Shaping a nanobody against archaeal SRP19

How can a protein loop hold on to a surface that is part oily and part charged? The site on this archaeal signal recognition particle 19 kDa protein (SRP19) sets nonpolar residues among acids, bases and amides, across helices and a strand. A binder must cover the former without depriving the latter of hydrogen-bonding partners. All structures and binding changes here are computer predictions, not observations.

Target sequence: MKKRIGKIIYPIYLDSKVSRSRGRRVPISLAAPNLRLDELINALAALDLKYNVEANSSHPASVYHSKGRVIVEYPGKKNELLKLIAKKVRELRAKRGKGS

Starting nanobody: QVQLVESGGGSVQAGGSLRLSCAASGNASSLKVVGWFRQAPGKEREGVAALRTSDGRTYYADSVKGRFTVSLDNAKNTVYLQMNSLKPEDTALYYCAANDFILRYQPLNPLPYYYWGQGTQVTVSA

The predicted pose of the binder on its target:
Amino acid sequence: MKKRIGKIIYPIYLDSKVSRSRGRRVPISLAAPNLRLDELINALAALDLKYNVEANSSHPASVYHSKGRVIVEYPGKKNELLKLIAKKVRELRAKRGKGS
Amino acid sequence: QVQLVESGGGSVQAGGSLRLSCAASGNASSLKVVGWFRQAPGKEREGVAALRTSDGRTYYADSVKGRFTVSLDNAKNTVYLQMNSLKPEDTALYYCAANDFILRYQPLNPLPYYYWGQGTQVTVSA
Repeated sequence: MKKRIGKIIYPIYLDSKVSRSRGRRVPISLAAPNLRLDELINALAALDLKYNVEANSSHPASVYHSKGRVIVEYPGKKNELLKLIAKKVRELRAKRGKGS
Repeated sequence: QVQLVESGGGSVQAGGSLRLSCAASGNASSLKVVGWFRQAPGKEREGVAALRTSDGRTYYADSVKGRFTVSLDNAKNTVYLQMNSLKPEDTALYYCAANDFILRYQPLNPLPYYYWGQGTQVTVSA
């Protein structure tokens, strides 16, 4: 059993196209559709959080979803972290995707 | 939106030098990091060098330290990669990439970079 060194975050946790029973971990009102691994990483970088990318480690329920996961060093609760990331993804999409 | 256009690629003999340019247009002032990446045939894309635009801090892959220098000309919105003491293993398609926020961790990881150029070929013959 590996040591816990951070919080494991999968893109599926934050995806509004995924039901809670299929892996979503935040309210749909905070989630974003079709969240990609690169967007998860960009949100973490923008929050100035320390992360480590595991590009080939996919969530068991994500057969048709974005590959990979990140390990995040975060001292607070995992649910708090997920909500911070979800909000940041929406913010970054708004800045970059306006008009598209 | 930001457009990135690389130039300066070509063929040189081992030991030679080339300078690559990455010209940014559009909302170029929003960029916080610019990186150089390369991909040789049959290999994965790898980070070569990166520059943080706010303070000029630079990052280099171990394989190029001491030989390559990344720099920024703010007036021209252009980032350069000066490549000295070139080796045949430096042969690759070189890409410029950028992002509009700082990549404090793993700045040579290509995955979080949002804007990409189309690439410029560098060929180094023995």

Residues are numbered sequentially along each chain, not by an antibody scheme. The nanobody meets the target through its CDR3 loop, where all the following mutations lie. Each mutant is made from the running best and compared with it, beginning with the starting design.

What does P to V at position 107 do? Predicted binding is essentially unchanged, and the mutation is not kept. Neither side chain touches the target consistently. Elsewhere, binder D100 and L111 gain contacts while N99 and Y105 lose hydrogen bonds, with no net benefit.

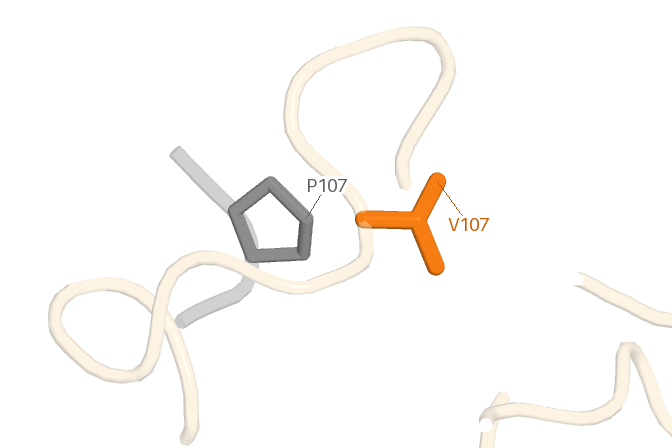
P to V at position 107 has no target residue close enough to draw; close-ups show old side chains in gray, new ones in orange and target residues in blue. Only one of the repeated predictions is pictured each time, with dashes for its possible hydrogen bonds; the text follows the consensus of the predictions, so the two can differ.

How does R to L at position 104 fare? It is predicted to weaken binding and is dropped. The arginine packs against target D48 and forms a salt bridge with it. Leucine cannot pair with that charge, a likely reason for the loss, though the mutant's placement is uncertain.

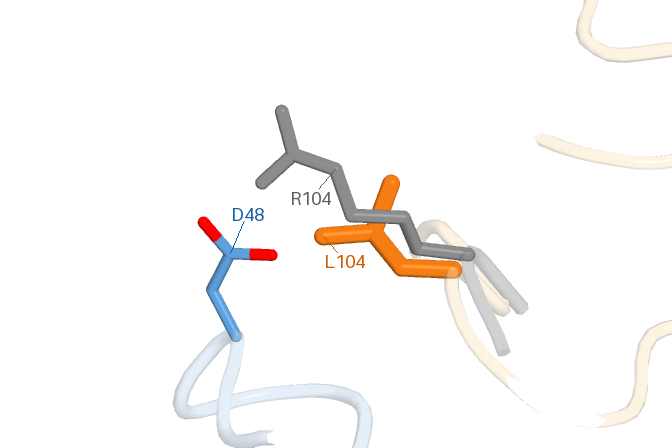
R to L at position 104 is shown beside target D48.

What about R in place of N at position 109? The score hardly moves, so the running best stands. Asparagine only grazes target V53, and arginine finds no lasting partner, while binder Y105 loses its backbone hydrogen bond to target Y51.

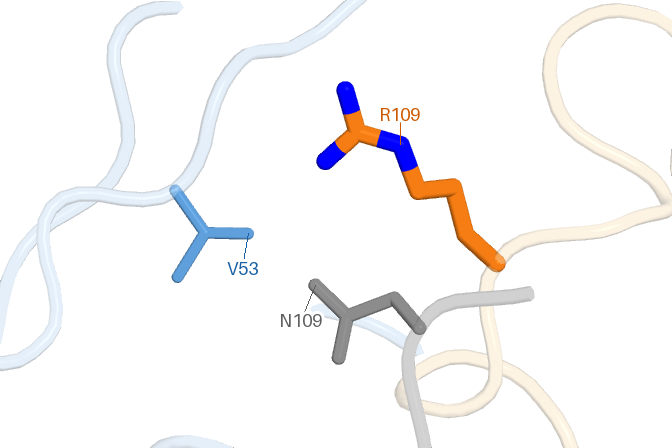
N to R at position 109 is shown near target V53.

And N to L at position 109? This is a predicted gain and becomes the running best. Leucine packs against target V53, and binder Q106 now also packs on that valine and hydrogen-bonds to its backbone. Binder F101 loses contact with target N42 and A45. A nonpolar side chain probably suits V53 better than an amide or a charge does.

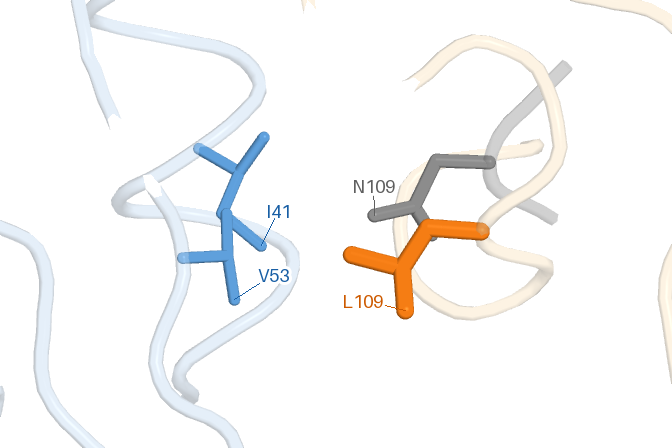
N to L at position 109 is shown with target I41 and V53.

What follows from N to K at position 99? The predicted loss is large, and asparagine stays. Its amide hydrogen-bonds to target N42 and R96, whereas the lysine mutant has no reliable pose. Lysine cannot accept a hydrogen bond and would bring positive charge near R96, which may explain the result.

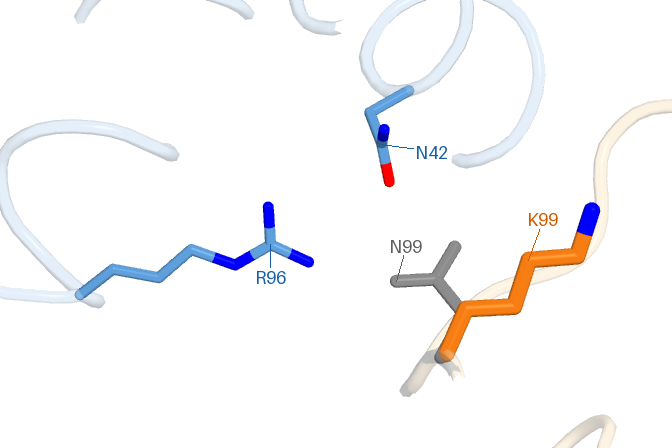
N to K at position 99, laid onto the earlier design's pose, is shown with target N42 and R96.

What happens with L to S at position 109 plus L to V at position 111? The modelled interface deteriorates, and neither is kept. Serine gives up the packing on target V53, and valine still touches target D38 and I41 but no longer reaches L37. Other contacts shift, including a new salt bridge from binder D100 to target K95. Reduced nonpolar coverage is a plausible cause, but the blame cannot be divided between the mutations.

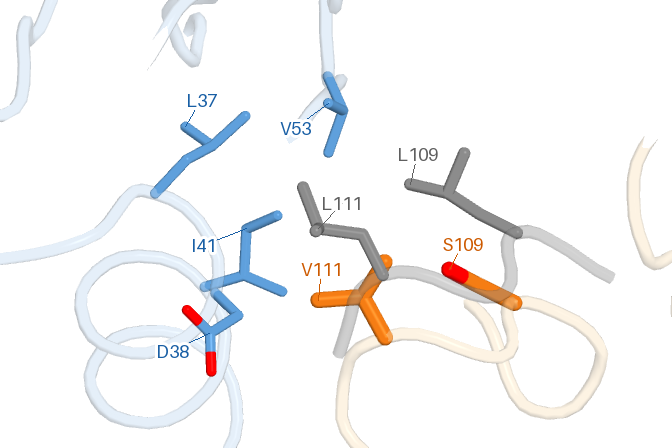
L to S at position 109 and L to V at position 111 are shown with target L37, D38, I41 and V53.

How does Y to H at position 105 compare? It is inferior by the score and is set aside. Tyrosine lies against target K50 and Y51, while the histidine mutant cannot be placed with confidence. A smaller, more polar ring may cover those residues less well.

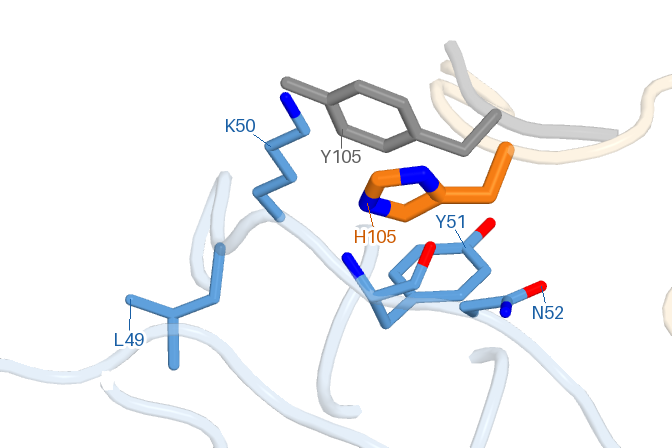
Y to H at position 105, laid onto the earlier design's pose, is shown with target L49, K50, Y51 and N52.

What does N to R at position 99 bring? Predicted binding is sharply reduced, and the running best stands. No trustworthy pose emerges to replace the asparagine's bonds to target N42 and R96. As with lysine, a long, positive side chain seems ill suited to a spot beside a target arginine.

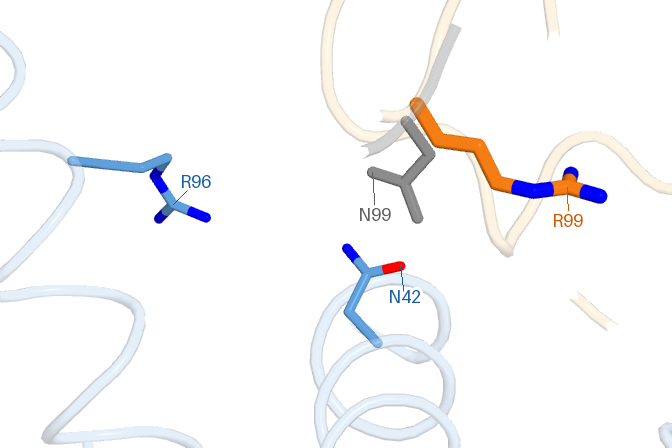
N to R at position 99 is shown with target N42 and R96.

Where does P to M at position 112 lead? It gives a large predicted loss and is discarded. Proline packs on target I41, and its backbone hydrogen-bonds to target N42. The mutant's pose is unresolved, but flexible methionine may fail to hold the backbone in the shape those contacts need.

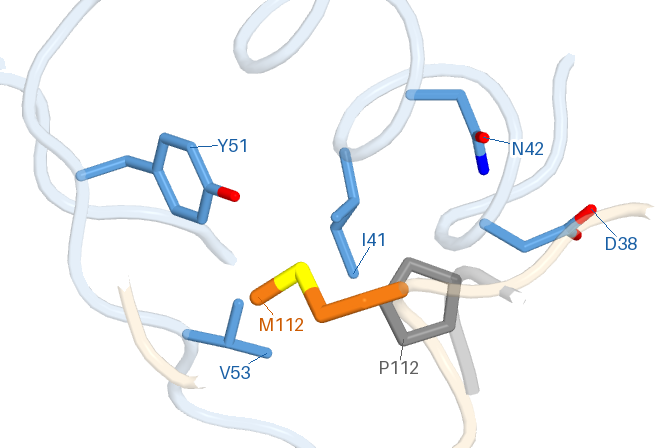
P to M at position 112 is shown with target D38, I41, N42, Y51 and V53.

What of D to Y at position 100 together with Y to H at position 105? The pair is far inferior by the score, and neither is retained. The model has no dependable pose for it. Tyrosine cannot form the aspartate's salt bridge with target R96, and histidine replaces the ring lying on target K50 and Y51. Since histidine alone costs less, removing the acid probably adds to the damage.

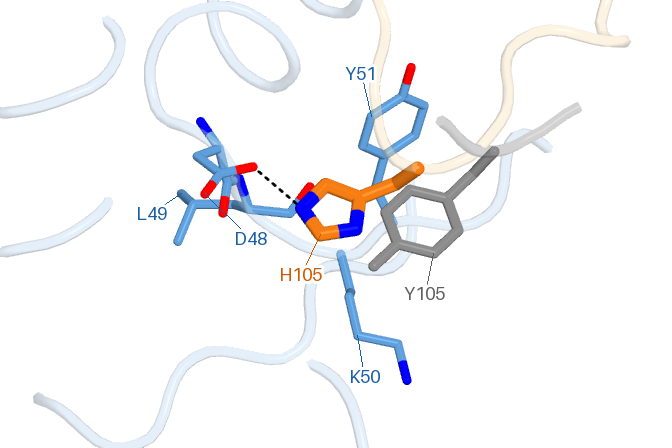
Y to H at position 105, one of the two mutations, is shown with target D48, L49, K50 and Y51.

How do I to P at position 102 and L to M at position 109 perform together? The modelled interface improves, and both enter the running best. Proline only brushes target A45, as isoleucine does, and methionine packs on target V53, as leucine does. These contacts do not explain the gain. Proline might stiffen the loop, or methionine might fit more closely, but neither is tested alone.

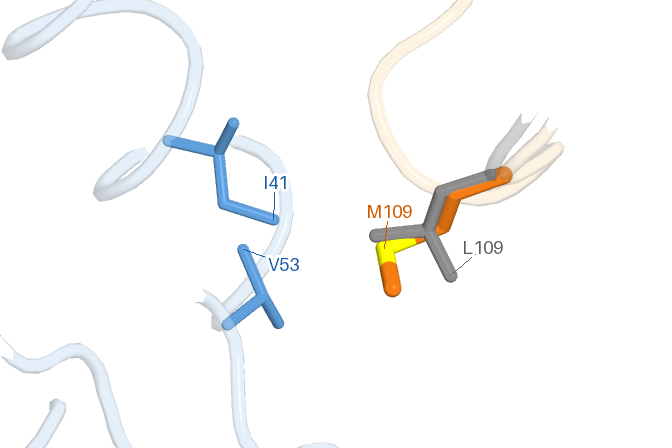
L to M at position 109, one of the two mutations, is shown with target I41 and V53.

What is the effect of L to S at position 111? It is predicted to weaken binding greatly, so leucine stays. Leucine spans target L37, D38 and I41. The serine mutant has no clear placement, and so small and polar a side chain would presumably leave this largely nonpolar patch uncovered.

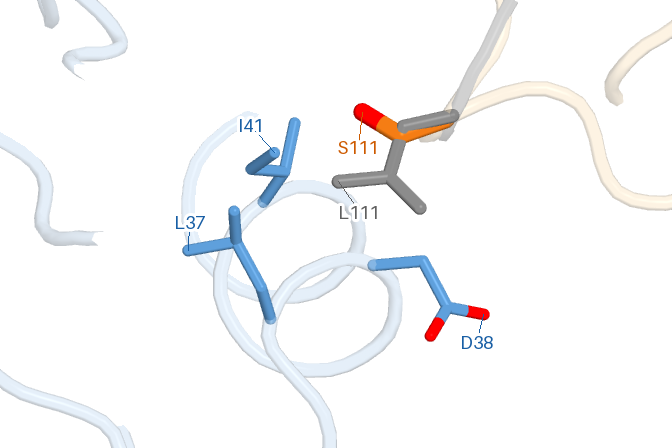
L to S at position 111 is shown with target L37, D38 and I41.

What comes of Y to H at position 105 with Y to W at position 113? Predicted binding is heavily reduced, and both are dropped. Binder Y105 packs on target K50 and Y51, while Y113 has no persistent target contact. Histidine is already unfavorable on an earlier design, but without a reliable pose or a separate test, tryptophan's share is unclear.

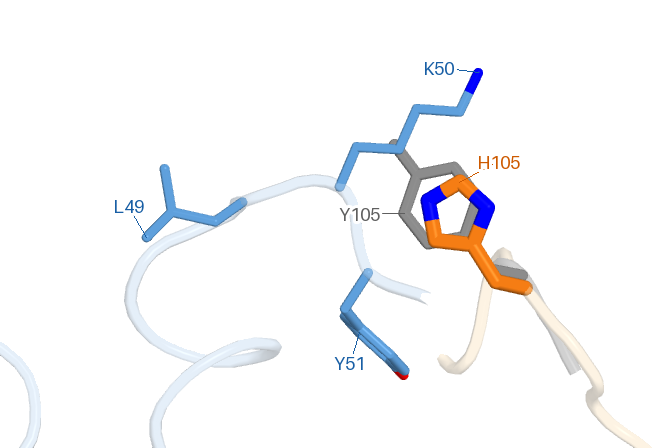
Y to H at position 105, laid onto the earlier design's pose, is shown with target L49, K50 and Y51.

How about P to Y at position 112? The modelled interface deteriorates badly, and proline is retained. The mutant's position on the target is uncertain. Tyrosine and methionine are both larger than proline and lack its backbone ring, so either crowding or lost rigidity could disturb the contacts with target I41 and N42.

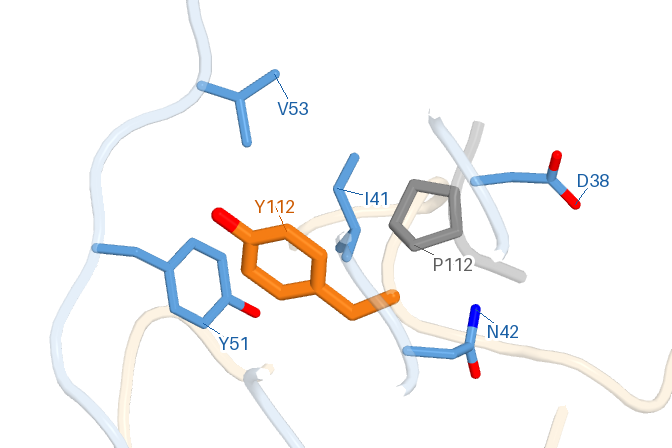
P to Y at position 112 is shown with target D38, I41, N42, Y51 and V53.

What does L to F at position 111 do? The result is a large predicted loss, leaving the running best as it is. Phenylalanine keeps the contacts with target L37, D38 and I41 and adds V53 and A55, so contacts alone do not account for the outcome. Taken with the serine mutant, this suggests a patch that needs a particular size and shape.

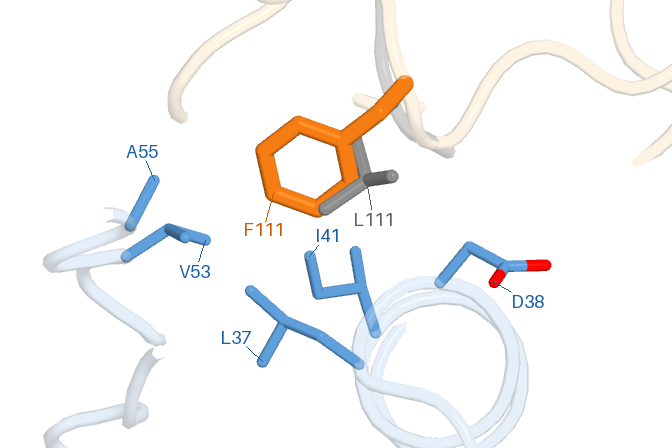
L to F at position 111 is shown with target L37, D38, I41, V53 and A55.

What happens with F to V at position 101? The mutant is superior by the score and becomes the running best. Valine keeps the packing on target A45 and A46 but gives up L92, and binder Q106 loses its hydrogen bond to target N52. Fewer contacts are no obvious cause of a gain, although a compact side chain may sit more comfortably against the two helical alanines.

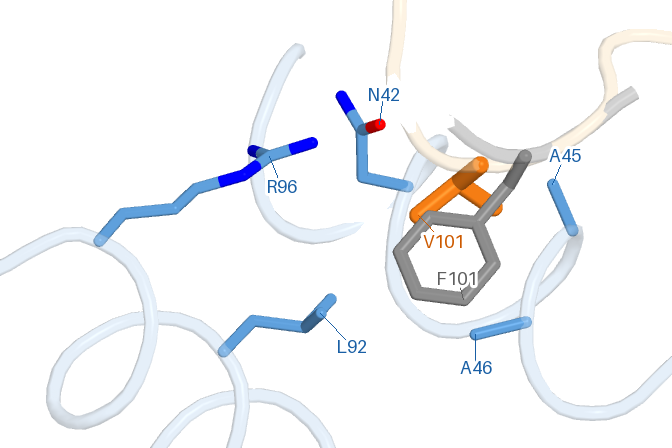
F to V at position 101 is shown with target N42, A45, A46, L92 and R96.

Which design is best overall? It carries F to V at position 101, I to P at position 102 and N to M at position 109. Its predicted binding is far better than the start's, and its interface is modelled with confidence.

Final nanobody: QVQLVESGGGSVQAGGSLRLSCAASGNASSLKVVGWFRQAPGKEREGVAALRTSDGRTYYADSVKGRFTVSLDNAKNTVYLQMNSLKPEDTALYYCAANDVPLRYQPLMPLPYYYWGQGTQVTVSA

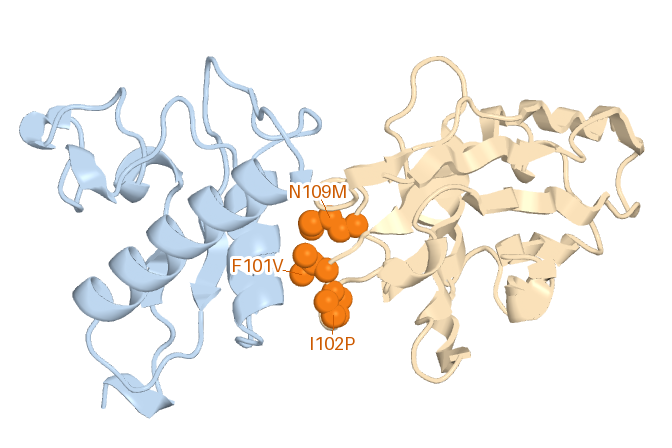
The whole final complex shows the target in pale blue, the binder in pale orange and the side chains that differ from the start as orange spheres.

What does this target want from a binder? On the polar side, the predictions favor a small amide at binder position 99 for target N42 and R96, an acid at 100 for K95 and R96, and arginine at 104 for D48. For packing, they favor valine at 101 on A45 and A46, tyrosine at 105 on K50 and Y51, leucine or methionine at 109 on V53, leucine at 111 on L37, D38 and I41, and proline at 112 by I41 and N42. Proline at 102 is supported only alongside methionine at 109. Binder Q106 and Y114 also contact target V53 and R96, respectively, but are never varied.

The predictions argue against positive charge at 99, removing either salt-bridging side chain, histidine at 105, serine or phenylalanine at 111, and bulky replacements for proline at 112. In these models, a well-matched side chain counts for more than one that simply touches more of the target.